Mutating a minibinder against TsaE

The target is the bacterial tRNA threonylcarbamoyladenosine biosynthesis protein TsaE.

Target sequence: MSEEIITHSAEETIQWGREFAKRLKAPFLVLLTGDLGTGKTTLTKGLVSGLGAANENDVTSPTFTLVHVYGQQARVYHADLYRIESFHDFETLGLEDMFAGPAVAIVEWSEKFPLPSPWPMVRVRLEHLGGDSRRISVSDSV

Starting binder sequence: MKKLSKRELRRLALKIAFEIAKKNPLPEEGQERLDKLNYEYAKKGFNSEEEVKEMGKAKLALVKEIKAEQ

Co-folded model of the target and the binder:
Amino acid sequence: MSEEIITHSAEETIQWGREFAKRLKAPFLVLLTGDLGTGKTTLTKGLVSGLGAANENDVTSPTFTLVHVYGQQARVYHADLYRIESFHDFETLGLEDMFAGPAVAIVEWSEKFPLPSPWPMVRVRLEHLGGDSRRISVSDSV
Amino acid sequence: MKKLSKRELRRLALKIAFEIAKKNPLPEEGQERLDKLNYEYAKKGFNSEEEVKEMGKAKLALVKEIKAEQ
């Protein structure tokens, strides 16, 4: 079963992310999809702050750094697979360490390379609707 | 005779899955079907190279099926 919501600003997208984070009990995998500029990092600000792992203003895109880690006790990984081109680069992300303990992992561009994870997961899709409006679609994958 | 460790089997499985995905990009809908298969294999784990090879065959077959439906 899927669910869908429309947000009308970055602030609404962040707030939805904070509320949705209440449903994420570690270990959990969140697979974010959507074109550039649809608000994946904006949503992640809500998710990370809602999990209590960082302030929303400290959350930045990991496109060039590949992985950001937040929190001490509520460990949250934020990864972006967009720039991965070789198995060596993929392996150096440290995915084995990411899945070694209880955490929430938020992965952008996950459709590029499947993640072999035994964690519960959801796929969250963001789409532009014009202006500041976005569609957020949630589907259970497992 | 040397068996691959559990860690080595996971790495081999990861490498095979990576190469399949790199050669066979899929739309988002196709990825959801692969997610389920990946979850099942990750939950089951691997005890031998033969099991990893069977996973590779299953993933490749699913990818080809999805592409043929496109």

All structures and changes in binding described here are computed predictions, not measurements.

The binder's D35 forms a salt bridge with target R123 and touches M121 and S141. How would binding shift with D35S? It is predicted to weaken sharply. The variant has no reliable placement on the target, perhaps because serine is short and uncharged. The starting binder remains the working design, which changes only when a round improves on it.

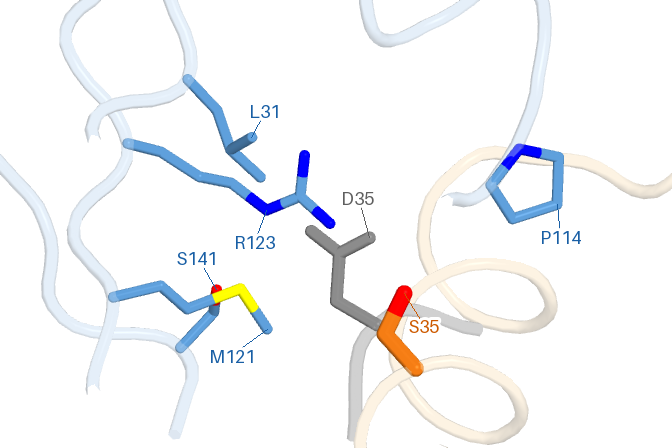
D35S, with the old side chain gray, the new one orange, and target residues including M121, R123 and S141 blue. Dashes in these pictures mark polar contacts in a single prediction; the description keeps to bonds found in a majority of the models.

Binder R7 grazes target E96, R11 pairs with target E91, and both R11 and K15 lie against target F87. Is R7N/R11V/K15V an upgrade? No, it is a large predicted downgrade, with no dependable bound structure. Removing positive charges near an acidic patch may be responsible, though no single mutation can be blamed.

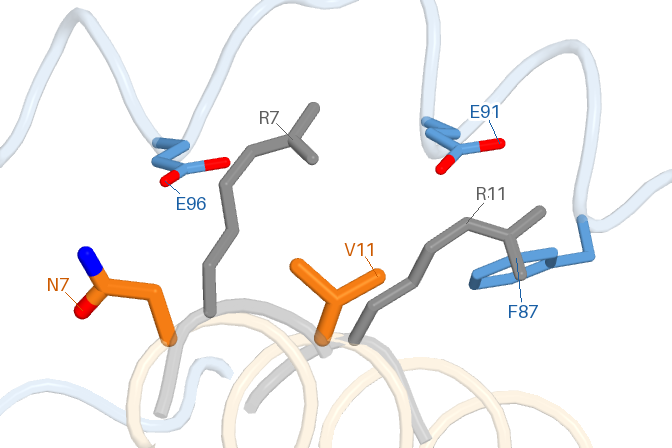
R11V and R7N, overlaid on the earlier pose, near target F87, E91 and E96.

Does D35Q, which removes the binder's charged partner for target R123, make it less effective? Yes, it is predicted to bind less well, and its placement is uncertain. In this background, a neutral amide apparently cannot make up for the salt bridge.

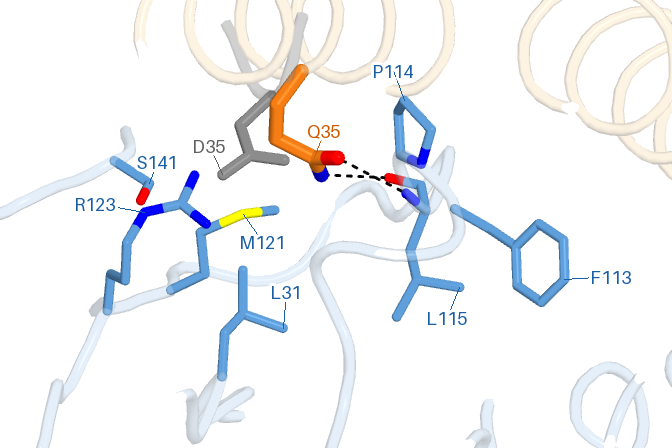
D35Q beside target P114, L115, M121 and R123.

Binder R11 meets target F87 and E91. Is R11D expected to enhance or reduce affinity? It is expected to reduce it greatly. No convincing complex emerges, plausibly because aspartate faces E91 with a like charge and is too short to cover F87.

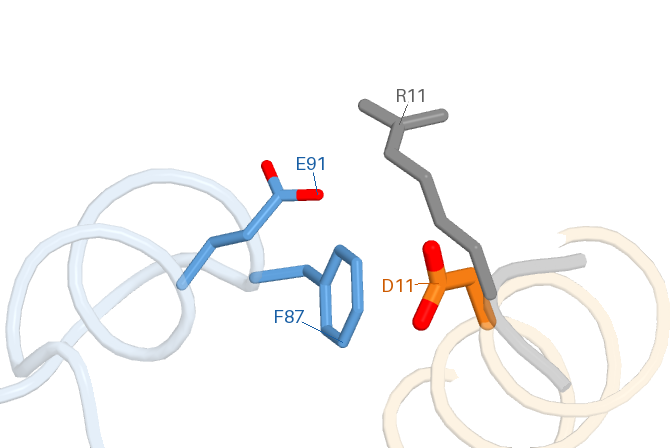
R11D beside target F87 and E91.

Does D35E, which lengthens the binder's acid beside target M121, R123 and S141, gain or lose affinity? It loses predicted affinity, and the binding geometry is unresolved. Charge alone seems insufficient here, so side-chain shape probably matters too.

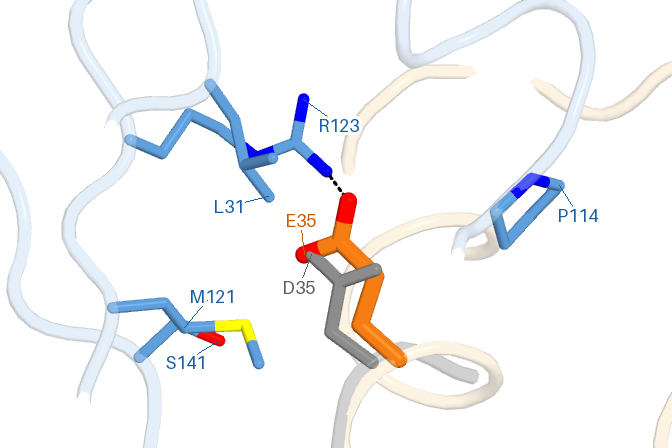
D35E beside target M121, R123 and S141.

Binder L14 touches target F87, F90 and P116, K22 hydrogen-bonds to the target's E85 backbone, and A42 rests on target P116, S117 and P118. What would L14Y/K22Q/A42I do to binding? It would likely weaken it severely. No trustworthy arrangement is found. The bulkier tyrosine and isoleucine may crowd the interface, but the three effects cannot be separated.

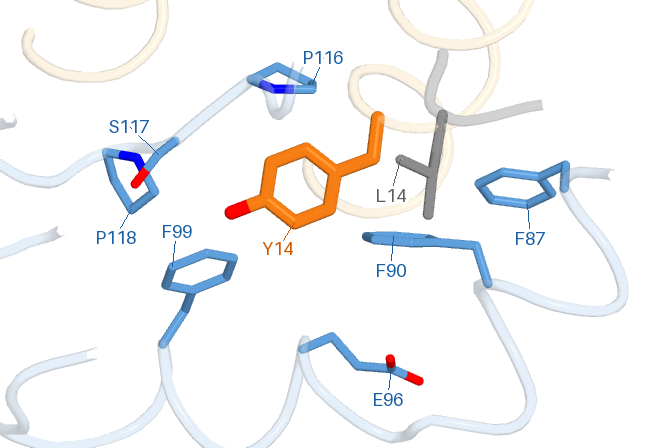
L14Y among target F87, F90, E96 and P116.

Binder F18 nestles among target I84, S86, F87, F90 and F113, while N38 skims the target's P114–P118 loop and A42 sits against it. Is F18Y/N38F/A42I an upgrade? No, the prediction is a steep downgrade, without a settled binding mode. A hydroxyl in a greasy pocket or added bulk against the loop could each contribute.

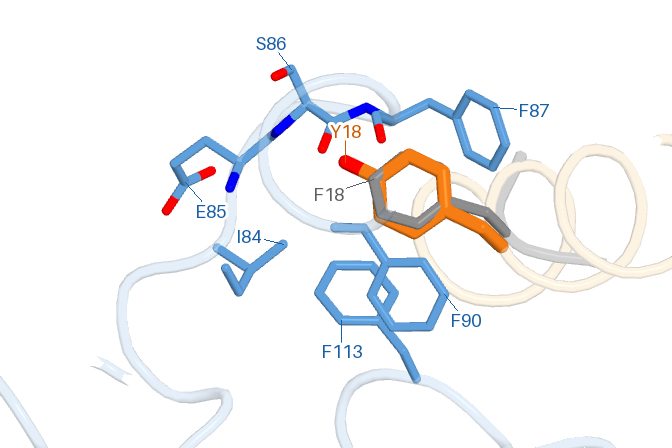
F18Y, overlaid on the earlier pose, among target I84, F87, F90 and F113.

K59, on the binder's third helix, has no lasting target contact. Does K59H make the binder less effective? No, it is modelled as about equally effective. H59 reaches target P114, and binder N38 and Y39 pick up target P116 and W119, respectively. These contacts bring no evident benefit, and the working design stays unchanged.

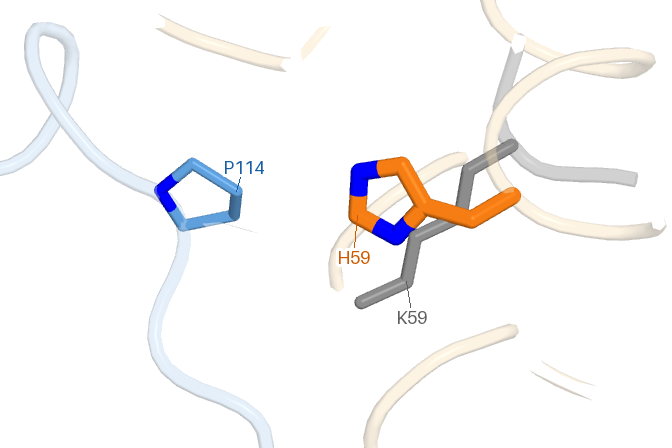
K59H beside target P114.

Should F18I, replacing the binder ring that lies among target F87, F90 and F113, raise or lower affinity? It is expected to lower it substantially. The variant cannot be placed with confidence, suggesting that a shorter, branched side chain fills this aromatic pocket poorly despite being hydrophobic.

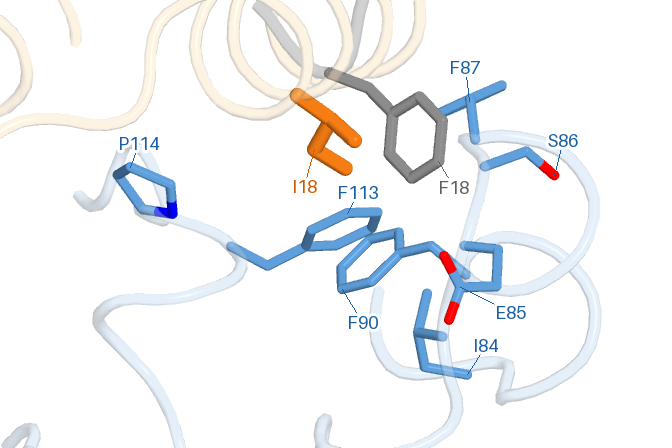
F18I among target I84, F87, F90 and F113.

Binder A42 lies against target P116, S117 and P118. Does A42V gain or lose affinity relative to the working design? It is predicted to lose affinity, and its docking is uncertain. There may be room for little more than alanine's methyl group.

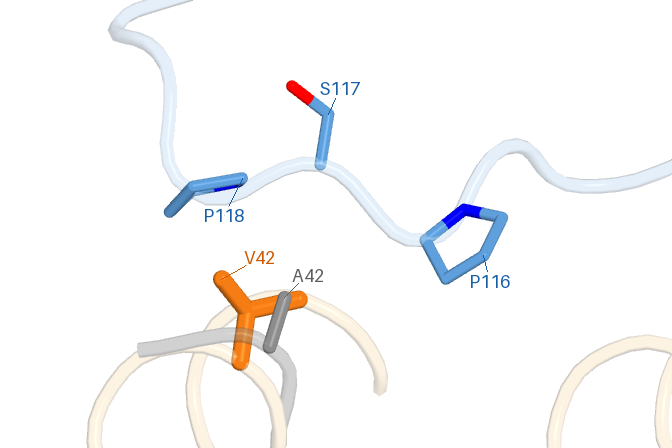
A42V, overlaid on the earlier pose, beside target P116, S117 and P118.

Binder Q31 hydrogen-bonds to the target's E111 backbone, D35 pairs with target R123, and K59 has no steady partner. How would binding respond to Q31I/D35Q/K59H? It would probably strengthen, and this becomes the working design.

I31 touches target E111 and P114, and H59 also meets P114. Q35 lies against target P114, L115 and M121 and hydrogen-bonds to the L115 backbone. Binder R7 and R10 engage target E96, while some contacts lapse, including binder E32's hydrogen bond to target S139. Closer packing around P114 may explain the gain. D35Q alone is unfavorable, K59H alone is neutral and Q31I is not tested alone, so the credit belongs to the combination.

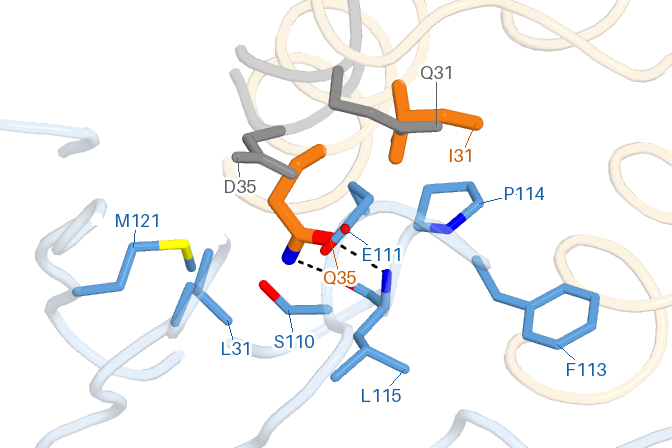
D35Q and Q31I near target E111, P114, L115 and M121.

Binder K15 touches target F87, K22 forms a salt bridge with target E85, and Q35 bonds to the target's L115 backbone. Is K15F/K22R/Q35P an upgrade? No, it is a predicted downgrade. F15 still meets F87, but R22 and P35 hold no steady contacts. Proline cannot replace glutamine's hydrogen bond and may distort the helix, although losing the E85 pairing could also matter.

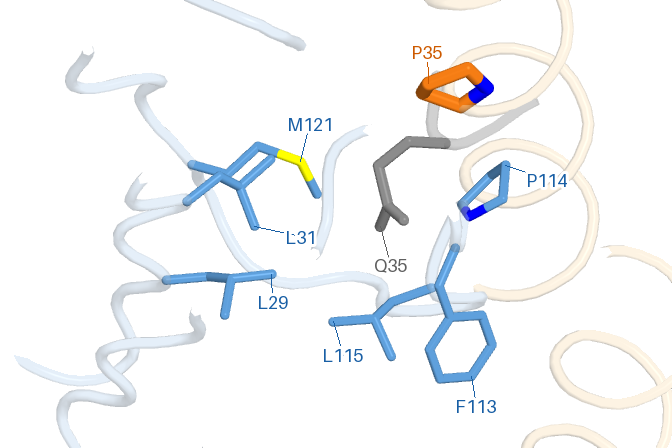
Q35P near target P114, L115 and M121.

Does A42I, enlarging the binder's alanine against target P116, S117 and P118, make binding less effective? Yes, according to the prediction. I42 keeps both prolines but loses S117. Despite some new packing elsewhere, binder R7 loses its salt bridge to target D97 and R10 lets go of target E96. The extra bulk may shift the binder's seating.

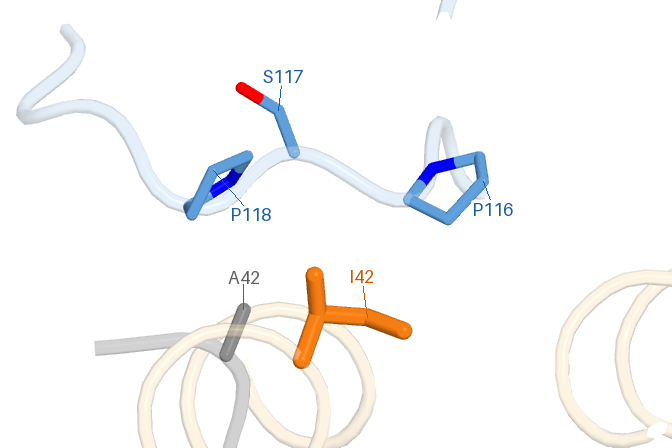
A42I beside target P116, S117 and P118.

Binder F18 fills the aromatic pocket, E28 bonds with target T33, R123 and R125, and L34 touches target P114. Is F18L/E28Q/L34V expected to enhance or reduce affinity? A reduction is expected. On the target, L18 retains only F90 and F113, Q28 retains only E111, and V34 still meets P114. An underfilled pocket and lost salt bridges are both plausible causes.

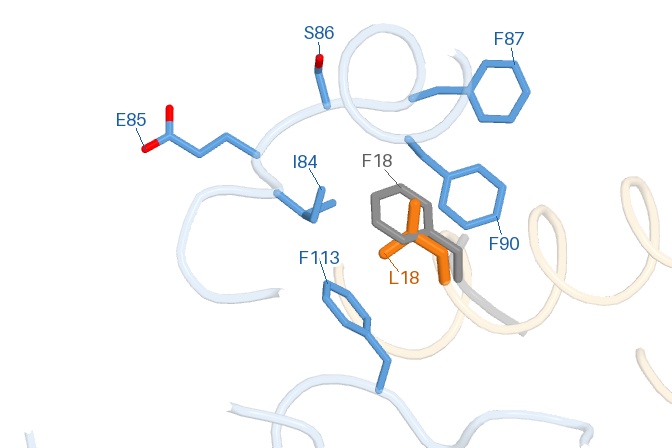
F18L among target I84, F87, F90 and F113.

Does L34I, reshaping a binder side chain that touches target P114, gain or lose affinity? It gains predicted affinity and joins the working design. I34 touches the same proline, and binder E28 loses its salt bridge to target R123, so the contacts do not explain the improvement.

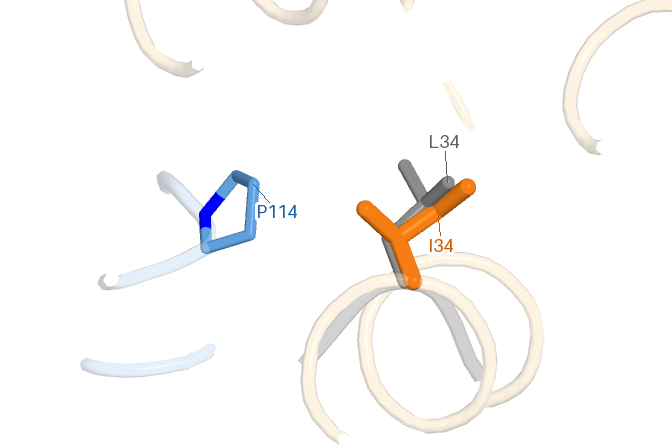
L34I beside target P114.

Binder N38 now rests against target P116. How would binding shift with N38L? It would probably strengthen, and the mutation is carried forward. L38 spans target P114, L115 and P116. Leucine likely suits this nonpolar stretch better than an amide, which is costly to bury without hydrogen-bond partners.

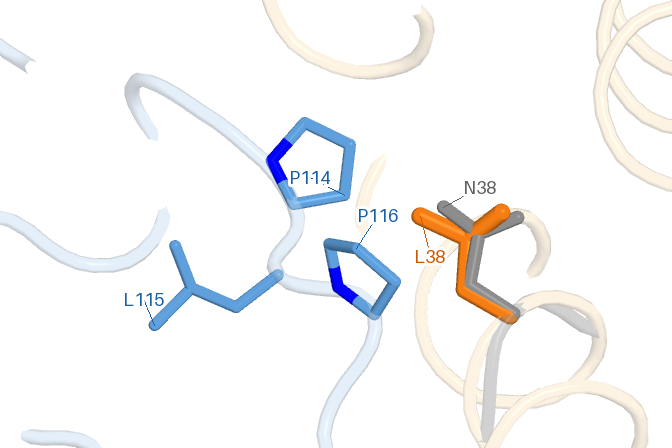
N38L beside target P114, L115 and P116.

Is A42Q, which puts a longer, polar binder side chain where alanine meets target P116, S117 and P118, an upgrade? No, it is a computed downgrade. Q42 keeps those neighbors, but binder R10 loses target E96 and A100, even as R11 gains a backbone hydrogen bond to E96. Added size again seems to disturb the first helix's contacts.

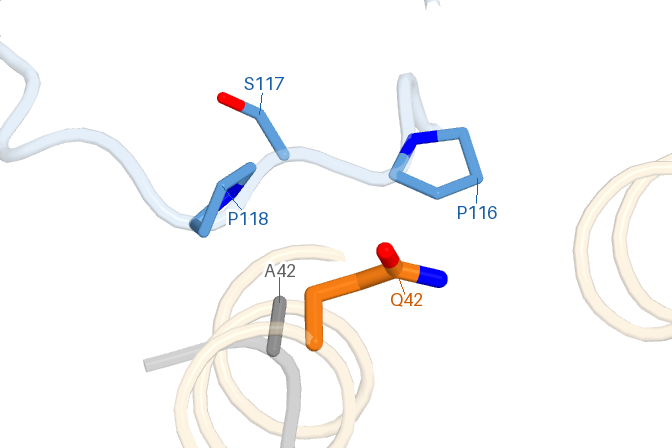
A42Q beside target P116, S117 and P118.

Binder F18 still contacts target I84, S86, F87, F90 and F113. Does F18Q leave the binder less effective? Yes, far less by prediction, and no reliable complex results. A polar amide is probably a poor substitute for a ring among these phenylalanines.

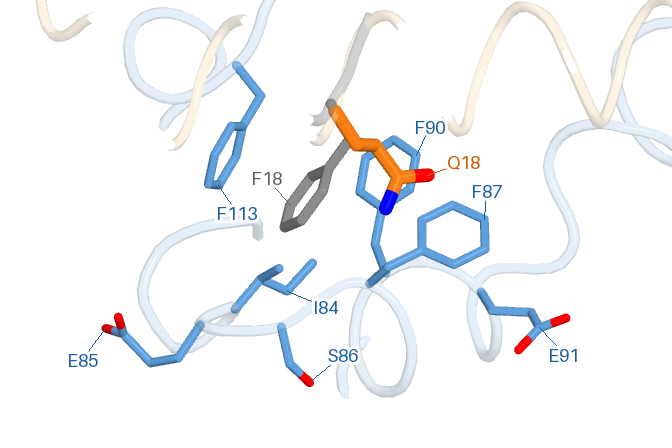
F18Q, overlaid on the earlier pose, among target I84, F87, F90 and F113.

Does the binder gain or lose affinity with A42R, at its contact with target P116, S117 and P118? It is predicted to lose a great deal. R42 keeps these contacts and adds a hydrogen bond to the P116 backbone. However, binder A13 loses target P116, and R10 loses its hydrogen bond to target E96 and its contact with A100. Accommodating arginine appears to cost more than the new bond returns.

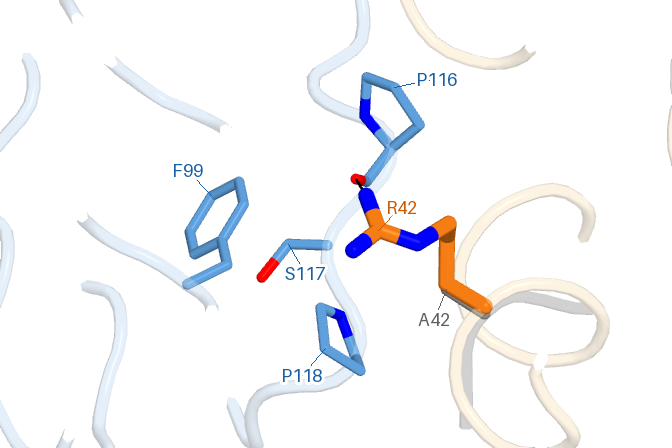
A42R near target F99, P116, S117 and P118.

The best design carries Q31I/L34I/D35Q/N38L/K59H. It has a confidently modelled interface and is predicted to bind far better than the starting binder.

Final sequence: MKKLSKRELRRLALKIAFEIAKKNPLPEEGIERIQKLLYEYAKKGFNSEEEVKEMGKAHLALVKEIKAEQ

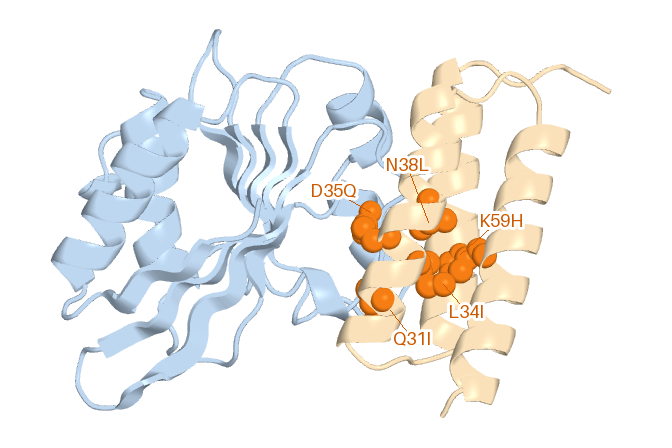
The final complex, with the target pale blue, the binder pale orange and side chains that differ from the start as orange spheres.

The predictions favor phenylalanine at binder position 18, among target F87, F90 and F113, and aliphatic side chains along the target's P114–P116 stretch: isoleucine at 34 and leucine at 38. Binder I31 and Q35 also line that stretch, but are supported only as a set with H59, which has no steady contact in the final complex. Position 42 does best as alanine.

Around this core, the predictions favor keeping complementary charges, most clearly binder R11 opposite target E91, with less direct support for R7, K22 and E28. They disfavor an acid at 11, smaller or polar replacements at 18, and extra bulk at 42, even when it adds a hydrogen bond.